# Substitutions in a minibinder against an archaeal nucleic acid-binding protein

The target was a nucleic acid-binding protein, or possibly one domain of it, from a Nitrosopumilaceae archaeon.

Target sequence: MFIFDSTTLIAIFMEAGRPDLVEMLLELDMHLVVPSNVWQHEIIDPTTRNGVAGYVSTGKMTILDINTLEEIDKFRAEVSDPKSYAYGLGELDVILAYKKISPSGTAARCVLDDRPARNLATRLGIKFTGLLGLLDALADRGIMGRGEADEIKRRLRKGGFRMKPASASGDHGRGV

Starting binder sequence: SLTREQYIRKYGGRFGPEYVELLLQRSEEDQFTILRKLIDRYGSEDDDEEFEALFRNRSAFYR

Folding the sequences together gives this model.
Amino acid sequence: MFIFDSTTLIAIFMEAGRPDLVEMLLELDMHLVVPSNVWQHEIIDPTTRNGVAGYVSTGKMTILDINTLEEIDKFRAEVSDPKSYAYGLGELDVILAYKKISPSGTAARCVLDDRPARNLATRLGIKFTGLLGLLDALADRGIMGRGEADEIKRRLRKGGFRMKPASASGDHGRGV
Amino acid sequence: SLTREQYIRKYGGRFGPEYVELLLQRSEEDQFTILRKLIDRYGSEDDDEEFEALFRNRSAFYR
């Protein structure tokens, strides 16, 4: 299960203009989910909004309603401190959804492309990926040509997208 | 330093005036969260410092 934050979805639909990436990602045998608070609070542009809604209507993506606002507020209180970022409902919904799903034995991965969300995941020892990692996975599996993956990366960089490696994504002991 | 609306116009403006108007109509919490993500993606190093200060002040109100 890939659990998406808004930043990755906006990059797919609006910045890259590649809604077909959703169909390629389905070939990785992972469910594509958007937490309900990411959907409700963070996806406001018509291009991304309509793109995601279209895939939800055909069963290719799911809006995941697994966390109440009360649960998210409690989680925010647990992970916040004076030196940390003020976390939004969306990234807390992503991370808390991962924490609920992962113990069931379901393969799950957070998809995070912003620094505060990545820093929180790293601090909690949670594995994550980002759009660069997904493009590499598609190329590594032969679902997308390496040249095509590189072209998408170049287009995103030309548009000003600051893509940072998800270097902490597999290493629970490397935080801080 | 810039106001929240000035930040929204600066960083939201790259997606056009319709996006800016949609963002201005959102709650303050939604505006702050979306703005944080825009600054993280498109901001300069100086904006990163202001963003860190703004974000920390916000966290004190969500305890």
């Amino acid at each position: 299960m890939f659990i998406f934050d808004s930043t990755t979805l906006i990059a797919i639909f609006m910045e890259a203009g590649r809604p077909d990436l959703v169909e390629m990602l389905l070939e990785l045998d992972m469910h594509l989910v958007v937490p309900s608070n990411v959907w409700q609070h963070e996806i406001i542009d018509p291009t991304t909004r309509n793109g995601v809604a279209g895939y939800v209507s055909t069963g290719k993506m799911t809006i995941l309603d697994i966390n109440t606002l009360e649960e998210i507020d409690k989680f925010r209180a647990e992970v916040s401190d004076p030196k940390s970022y003020a976390y939004g409902l969306g990234e807390l919904d992503v991370i808390l959804a991962y924490k609920k799903i992962s113990p069931s034995g379901t393969a799950a991965r957070c998809v995070l492309d912003d620094r505060p969300a990545r820093n929180l995941a790293t601090r909690l020892g949670i594995k994550f990926t980002g759009l660069l990692g997904l493009l590499d996975a598609l190329a590594d599996r032969g679902i997308m040509g390496r040249g095509e993956a590189d072209e998408i990366k170049r287009r995103l960089r030309k548009g000003g997208f600051r893509m940072k490696p998800a270097s902490a994504s597999g290493d629970h002991g490397r935080g801080v | 330093s810039l106001t929240r609306e000035q930040y929204i116009r600066k960083y939201g403006g790259r997606f056009g005036p319709e996006y800016v108007e949609l963002l201005l109509q959102r709650s303050e919490e939604d505006q702050f969260t979306i703005l944080r993500k825009l600054i993280d993606r498109y901001g300069s190093e100086d904006d990163d410092e202001e963003f860190e200060a703004l974000f920390r002040n916000r966290s004190a109100f969500y305890r």

All structures and binding outcomes described here were computed, not measured.

## Phe15 to Ile, Tyr42 to Asn and Ser59 to Tyr

This mutant scored level with the starting binder, which remained the working design. In the binder's first helix, Ile15 packed against target Met14 as Phe had. Asn42, in the third helix, kept the hydrogen bond to target Glu15 but no longer lay against Gly160, while Tyr59 gave up a loop contact with target Ala86. Those peripheral contacts appeared dispensable in this combination.

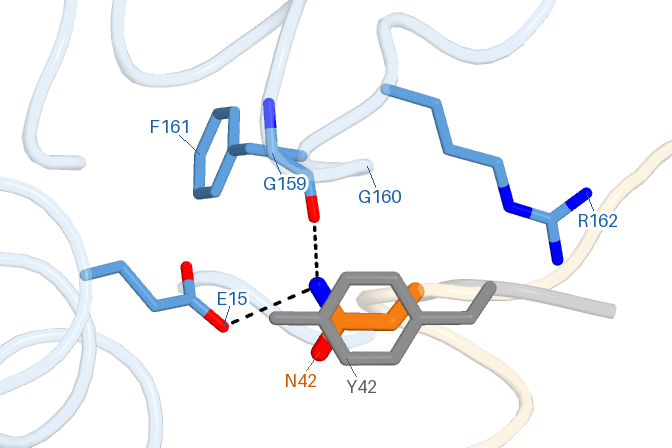
Tyr42 to Asn near target Glu15, Gly160 and Phe161, with the old side chain gray, the new one orange and target residues blue. Throughout, dashed lines are the polar contacts of just the one model drawn; some don't hold up in repeat predictions, and the text doesn't count them.

## Leu23 to Asn

The mutant scored far below the working design. Leu23, in the binder's second helix, had packed against target Ile44; with Asn there, the complex could not be modelled reliably. A polar amide is a poor partner for a hydrocarbon side chain, so the substitution probably disrupted an important hydrophobic patch.

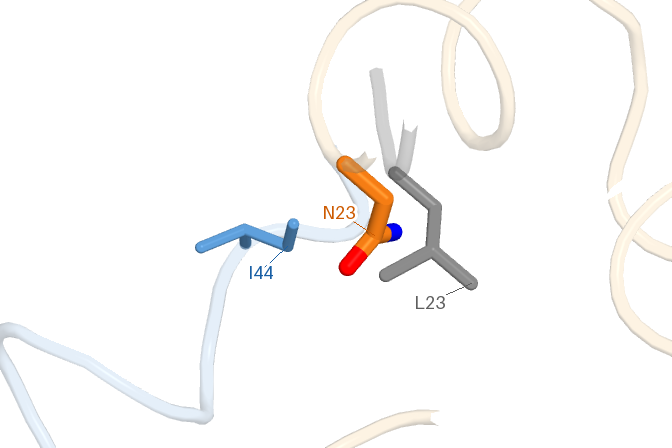
Leu23 to Asn beside target Ile44.

## Arg58 to Phe

Replacing this fourth-helix arginine left the mutant on a par with the working design. Neither side chain touched the target consistently, which probably explained why such different chemistries were interchangeable.

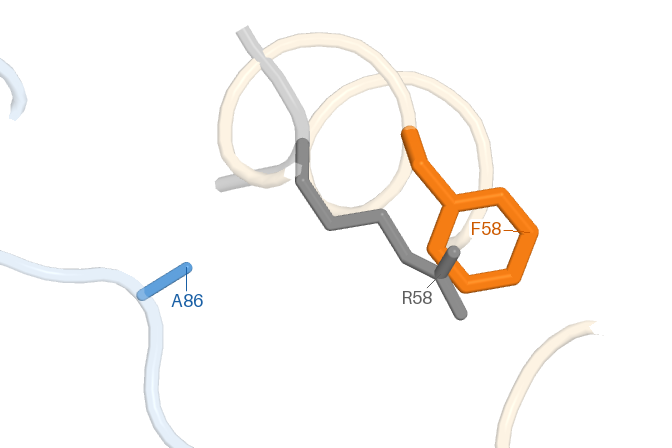
Arg58 to Phe, with target Ala86.

## Tyr19 to Arg, Glu29 to Asp and Gly43 to Ser

Together these substitutions scored below the working design. The binder's Tyr19 had rested on target Ile44 and Asp45, whereas Arg only grazed Met14 and Asp45. The shorter Asp29 lost the salt bridge to target Arg76, and loop residue 43 lost its backbone hydrogen bond to target Arg162. Any of these losses could have contributed.

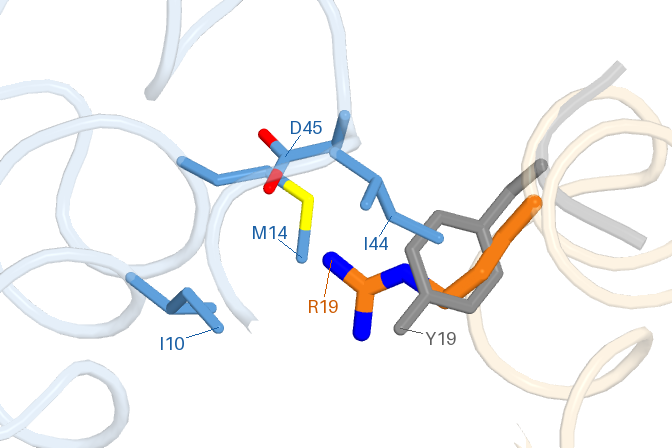
Tyr19 to Arg among target Ile10, Met14, Ile44 and Asp45.

## Thr3 to Ser, Arg14 to Leu and Phe15 to Lys

The mutant roughly tied with the working design. Binder position 3 lay outside the interface. Leu14 could not replace the arginine's hydrogen bond to the backbone of target Gly159, but Lys15 kept the packing on target Met14 and added a salt bridge to Glu15. The gain and loss may have cancelled, or both may have mattered little.

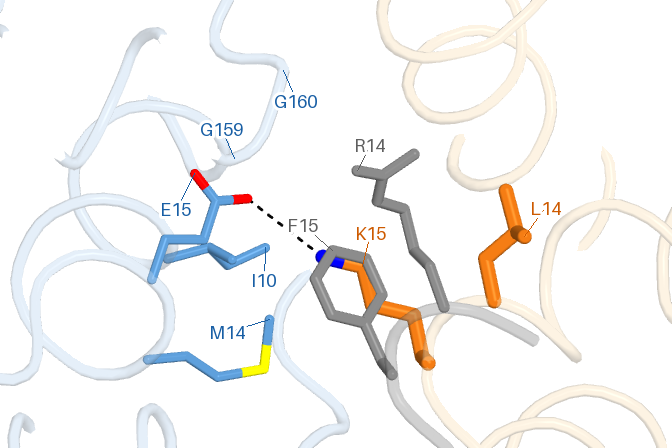
Phe15 to Lys and Arg14 to Leu near target Met14, Glu15 and Gly159.

## Phe55 to Asp

This substitution scored about even with the working design. Phe55, in the binder's fourth helix, had packed on the target loop at Tyr85 and Ala86, and the small, charged Asp only brushed Ala86. The ring apparently contributed little, although new packing between binder Arg36 and target Tyr85 may have compensated.

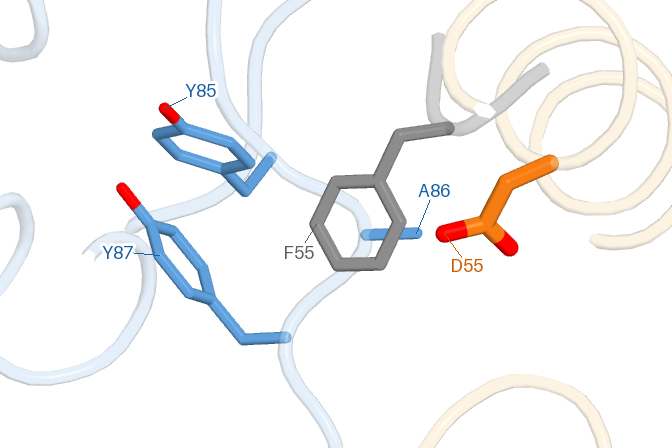
Phe55 to Asp beside target Tyr85, Ala86 and Tyr87.

## Phe55 to Tyr

Tyr at binder position 55 scored neither above nor below the working design. It kept the contact with target Ala86 but not Tyr85. With both an acid and a hydroxylated ring tolerated, this position seemed undemanding.

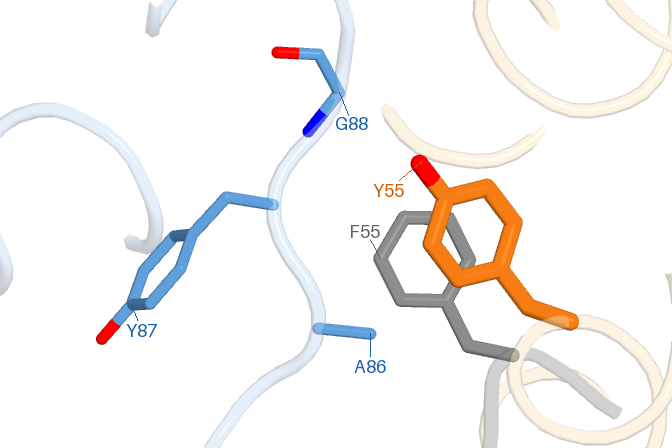
Phe55 to Tyr near target Ala86, Tyr87 and Gly88, with the old binder overlaid on the new pose.

## Phe15 to Tyr

The mutant scored above the working design and replaced it. The binder's ring still packed on target Met14, and the added hydroxyl formed a hydrogen bond to target Glu15. Tyrosine suits such neighbouring nonpolar and acidic groups. The bond may have helped, though Lys15 had also reached Glu15 with no net gain in its triple mutant.

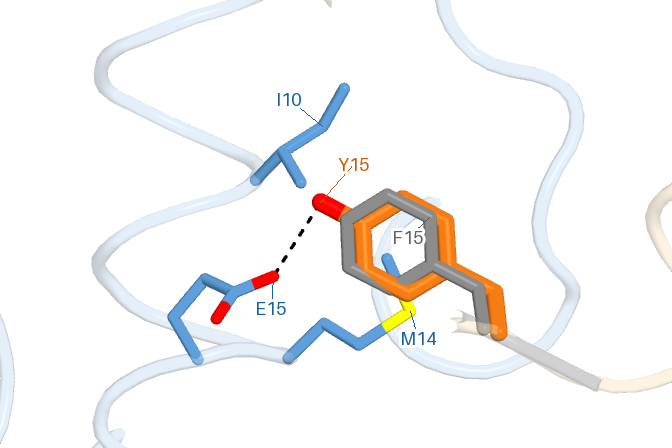
Phe15 to Tyr beside target Ile10, Met14 and Glu15.

## Asp48 to Asn

This mutant also scored above the working design, so Asn48 was carried forward with Tyr15. In the binder's fourth helix, Asp48 had formed salt bridges with target Arg115 and Arg162; the neutral amide made only a hydrogen bond to Arg115. That exchange did not itself explain the gain. The benefit may have been indirect, since binder Arg36 now packed on target Tyr87 and binder Lys37 on target Glu42.

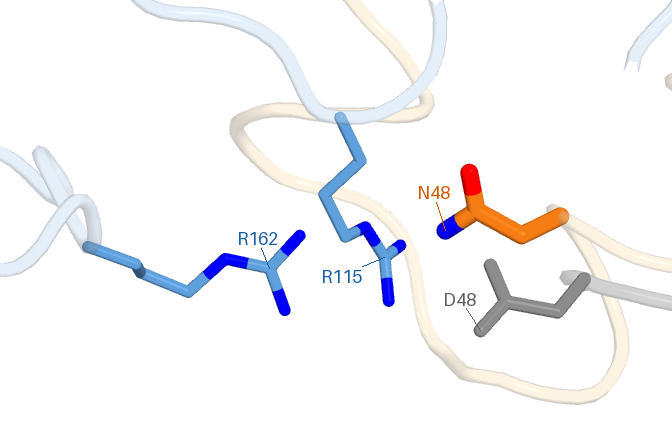
Asp48 to Asn near target Arg115 and Arg162, with the old binder overlaid on the new pose.

## Lys37 to Arg, Asp40 to Glu and Arg56 to Ser

The combination scored far below the working design. Lys37, in the binder's third helix, had formed salt bridges with target Asp5, Glu42, Glu91 and Asp114. Arg kept only the first two, adding a hydrogen bond to Ser6. Glu40 still paired with target Arg115 but lost hydrogen bonds to that residue's backbone and to Arg162, and Ser56 let go of target Ser84 and Ala86.

Positions 37 and 40 kept their charges, suggesting that side-chain shape mattered here, but their effects could not be separated from that of Ser56.

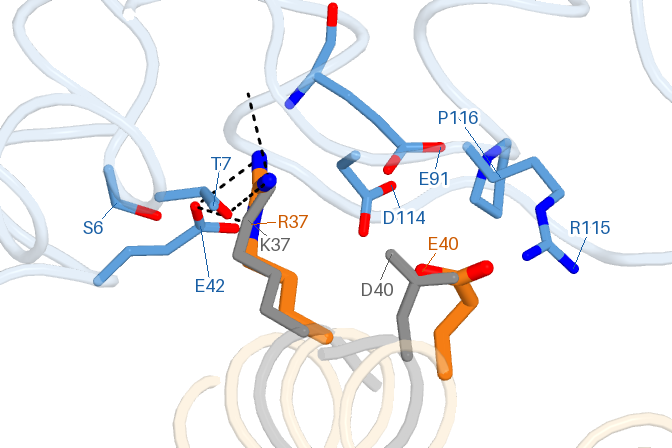
Lys37 to Arg and Asp40 to Glu among target Glu42, Glu91, Asp114 and Arg115.

## Gly43 to Leu

Leu at this binder loop position scored below the working design. Gly had grazed target Arg162, and Leu merely grazed Arg115, while nearby binder Asp40 and Arg41 lost their backbone hydrogen bonds to Arg162. Glycine permits backbone angles that other residues resist and may have helped shape this turn, consistent with the earlier mutant containing Ser43.

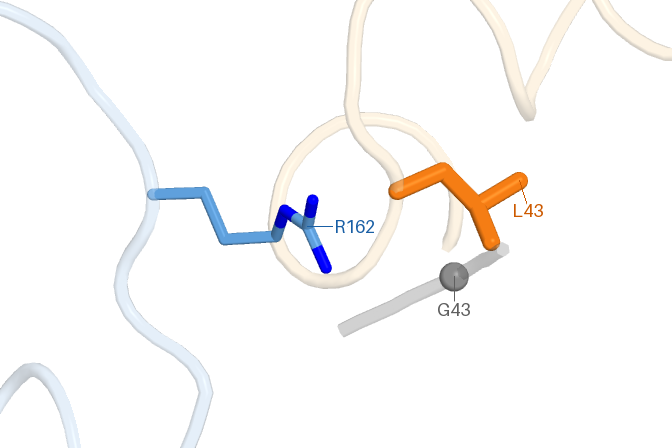
Gly43 to Leu near target Arg162, with the old binder overlaid on the new pose.

## Thr33 to Ser

The mutant scored level with the working design and was not kept. Ser33, in the binder's third helix, still packed on target Glu42 and gained a hydrogen bond to the backbone of Leu89, while binder Lys37 lost its salt bridge to target Glu42. Either small hydroxyl side chain seemed to fit.

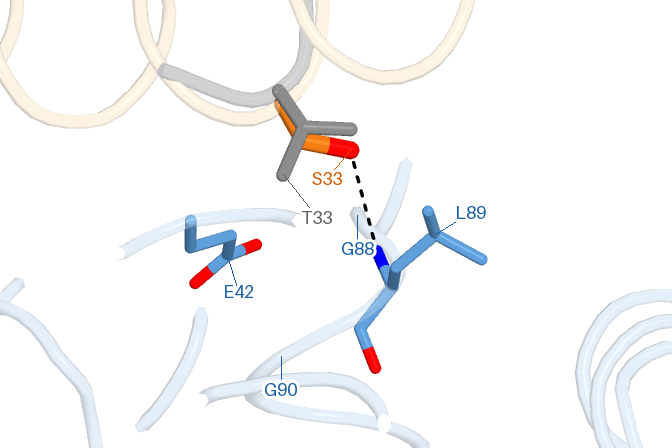
Thr33 to Ser beside target Glu42, Gly88, Leu89 and Gly90.

## Ile34 to His, Arg36 to Tyr and Arg41 to Asn

These third-helix substitutions scored below the working design. His34 kept the packing on target Glu42 and Ile44 and added a hydrogen bond to the His41 backbone. Tyr36 reached target Tyr85 but gave up the salt bridge to Glu91. Asn41 stayed on target Phe161, trading contacts with Glu15 and Arg162 for a hydrogen bond to Lys164. Removing two positive charges near an acidic surface was a plausible cause, as was placing polar His beside Ile44.

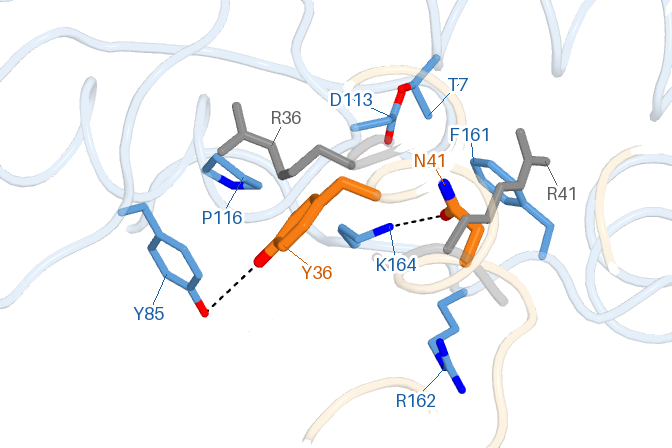
Arg41 to Asn and Arg36 to Tyr near target Tyr85, Pro116, Phe161 and Lys164.

## Asp30 to Asn

Despite its nearly unchanged shape, the Asn30 mutant scored far below the working design. The binder's Asp30 had packed on target His41 and hydrogen-bonded to its side chain. Asn still packed there but bonded to the backbone instead. A carboxylate is a strong acceptor for a histidine NH, so that pairing probably mattered, although several binder contacts with the target loop from Ala86 to Gly88 also disappeared.

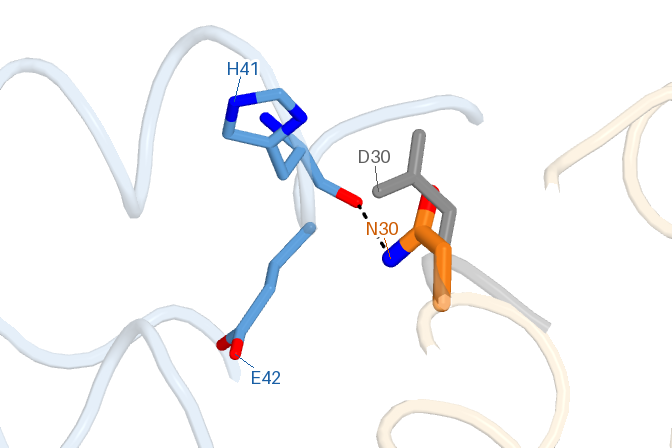
Asp30 to Asn beside target His41 and Glu42.

## Asn48 to Glu

Restoring an acid at binder position 48 scored below the working design. Glu replaced the hydrogen bond to target Arg115 with salt bridges to Arg115 and Lys164, yet the packing that binder Arg36 and Lys37 had gained with Asn48 vanished. Both acids thus trailed the amide, perhaps because their salt bridges favored a poorer fit along the third helix.

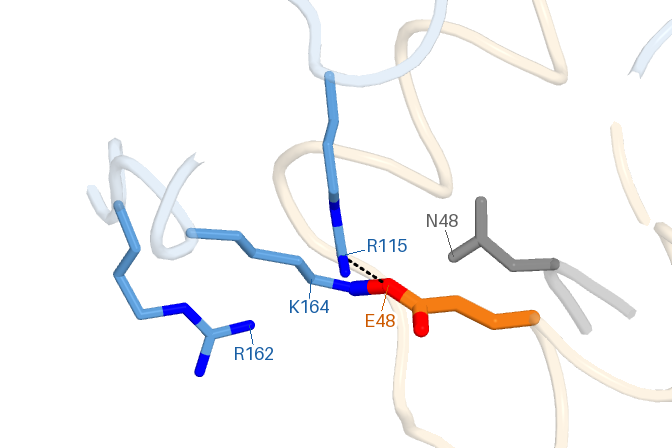
Asn48 to Glu near target Arg115, Arg162 and Lys164.

## Tyr15 to Gln, Glu45 to Gln and Phe61 to Trp

This mutant scored below the working design. The binder's Gln15 still touched target Met14 but no longer engaged Glu15, and neutral Gln45 lost the salt bridge to target Arg115. Near the binder's C-terminus, Trp61 packed on target Ala86, whereas Phe had lain against Arg76. No one substitution could be singled out as the cause.

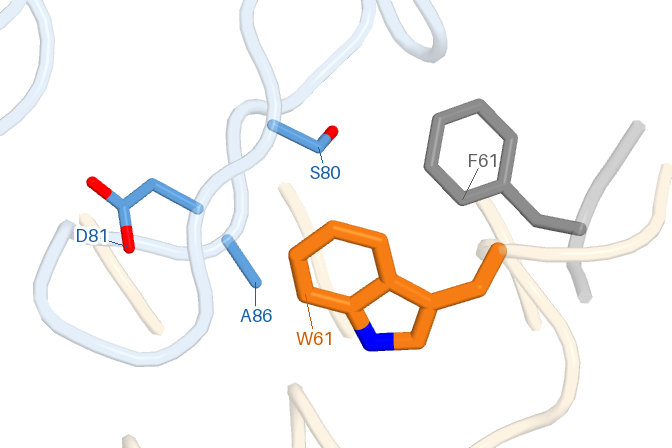
Phe61 to Trp near target Ser80, Asp81 and Ala86, with the old binder overlaid on the new pose.

## Arg14 to Tyr, Thr33 to Ser and Ile39 to Val

The mutant scored above the working design, and all three substitutions were carried forward. Binder Tyr14 and Val39 made no lasting contact, where their predecessors had only brushed target Gly159 and Arg162, respectively. Ser33 again bonded to the backbone of target Leu89, and binder Glu29 engaged target Arg76 and Leu89. Those same contacts had appeared with Ser33 alone without a gain, so they did not explain the improvement.

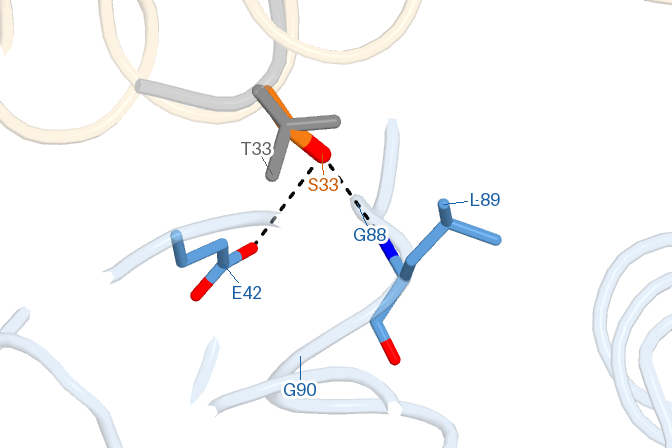
Thr33 to Ser near target Glu42, Gly88, Leu89 and Gly90.

## Arg36 to Trp

The substitution scored far below the working design. Binder Arg36 had packed on target Pro116. Trp kept that contact and added Tyr85, while binder Glu52 lost its hydrogen bond to the backbone of target Ala86. These changes hardly accounted for so large a drop. A rigid, neutral ring may have been ill suited to a site near target Glu91 and Asp114, as the mutant containing Tyr36 had also suggested.

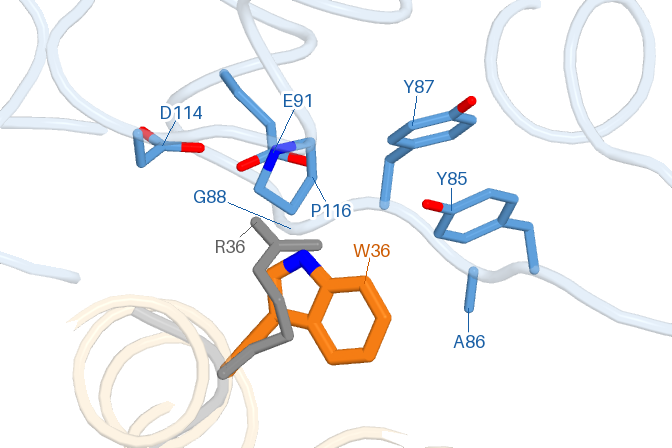
Arg36 to Trp among target Tyr85, Glu91, Asp114 and Pro116.

## Tyr15 to Phe

Reverting binder position 15 scored about even with the working design, which kept Tyr. Phe packed on target Ile10, Met14 and Glu15 as Tyr had, without the hydrogen bond. The hydroxyl's earlier advantage therefore seemed to depend on the surrounding sequence.

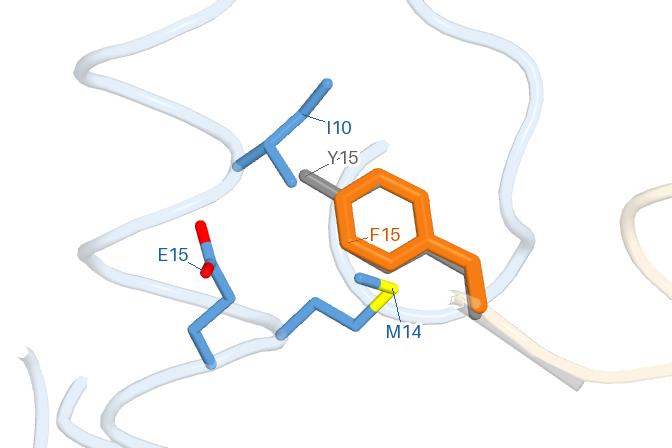
Tyr15 to Phe beside target Ile10, Met14 and Glu15.

## The resulting design and the target's preferences

The best design carried Arg14 to Tyr, Phe15 to Tyr, Thr33 to Ser, Ile39 to Val and Asp48 to Asn. It scored far above the starting binder, and its interface was predicted with confidence.

Final binder sequence: SLTREQYIRKYGGYYGPEYVELLLQRSEEDQFSILRKLVDRYGSEDDNEEFEALFRNRSAFYR

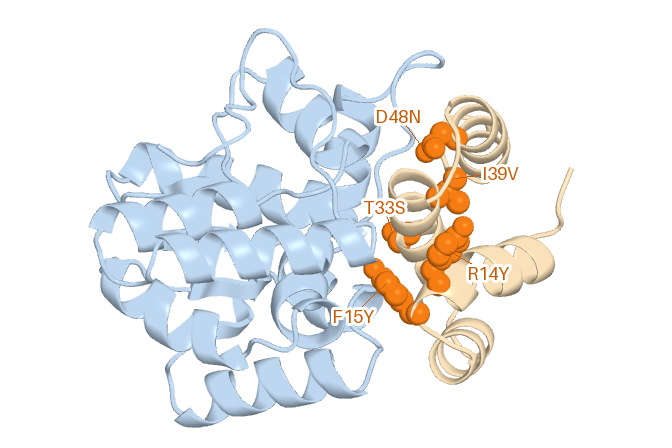
The final complex, with the target pale blue, the binder pale orange and side chains that differ from the start as orange spheres.

The predictions favored hydrophobic cover for target Ile44, supplied by binder Tyr19, Leu22, Leu23 and Ile34, together with precisely placed charges along the third helix. Single substitutions gave the clearest support to binder Leu23, to Asp30 against target His41, and to Arg36 beside target Pro116. Evidence from combined substitutions also pointed to keeping binder Lys37 in the target's cluster of Asp5, Glu42, Glu91 and Asp114, binder Asp40 against target Arg115, and binder Arg41 near target Glu15 and Phe161.

Elsewhere on the binder, the predictions favored Gly at 43, neutral Asn at 48, and an aromatic ring at 15 against target Met14, with Tyr matching or exceeding Phe. Position 33 accepted Ser or Thr, and positions 55 and 58 tolerated very different side chains. The changes to avoid were a polar residue at 23, loss of the charge at 30, a bulky ring at 36, a large side chain at 43 and an acid at 48, even one that offered extra salt bridges.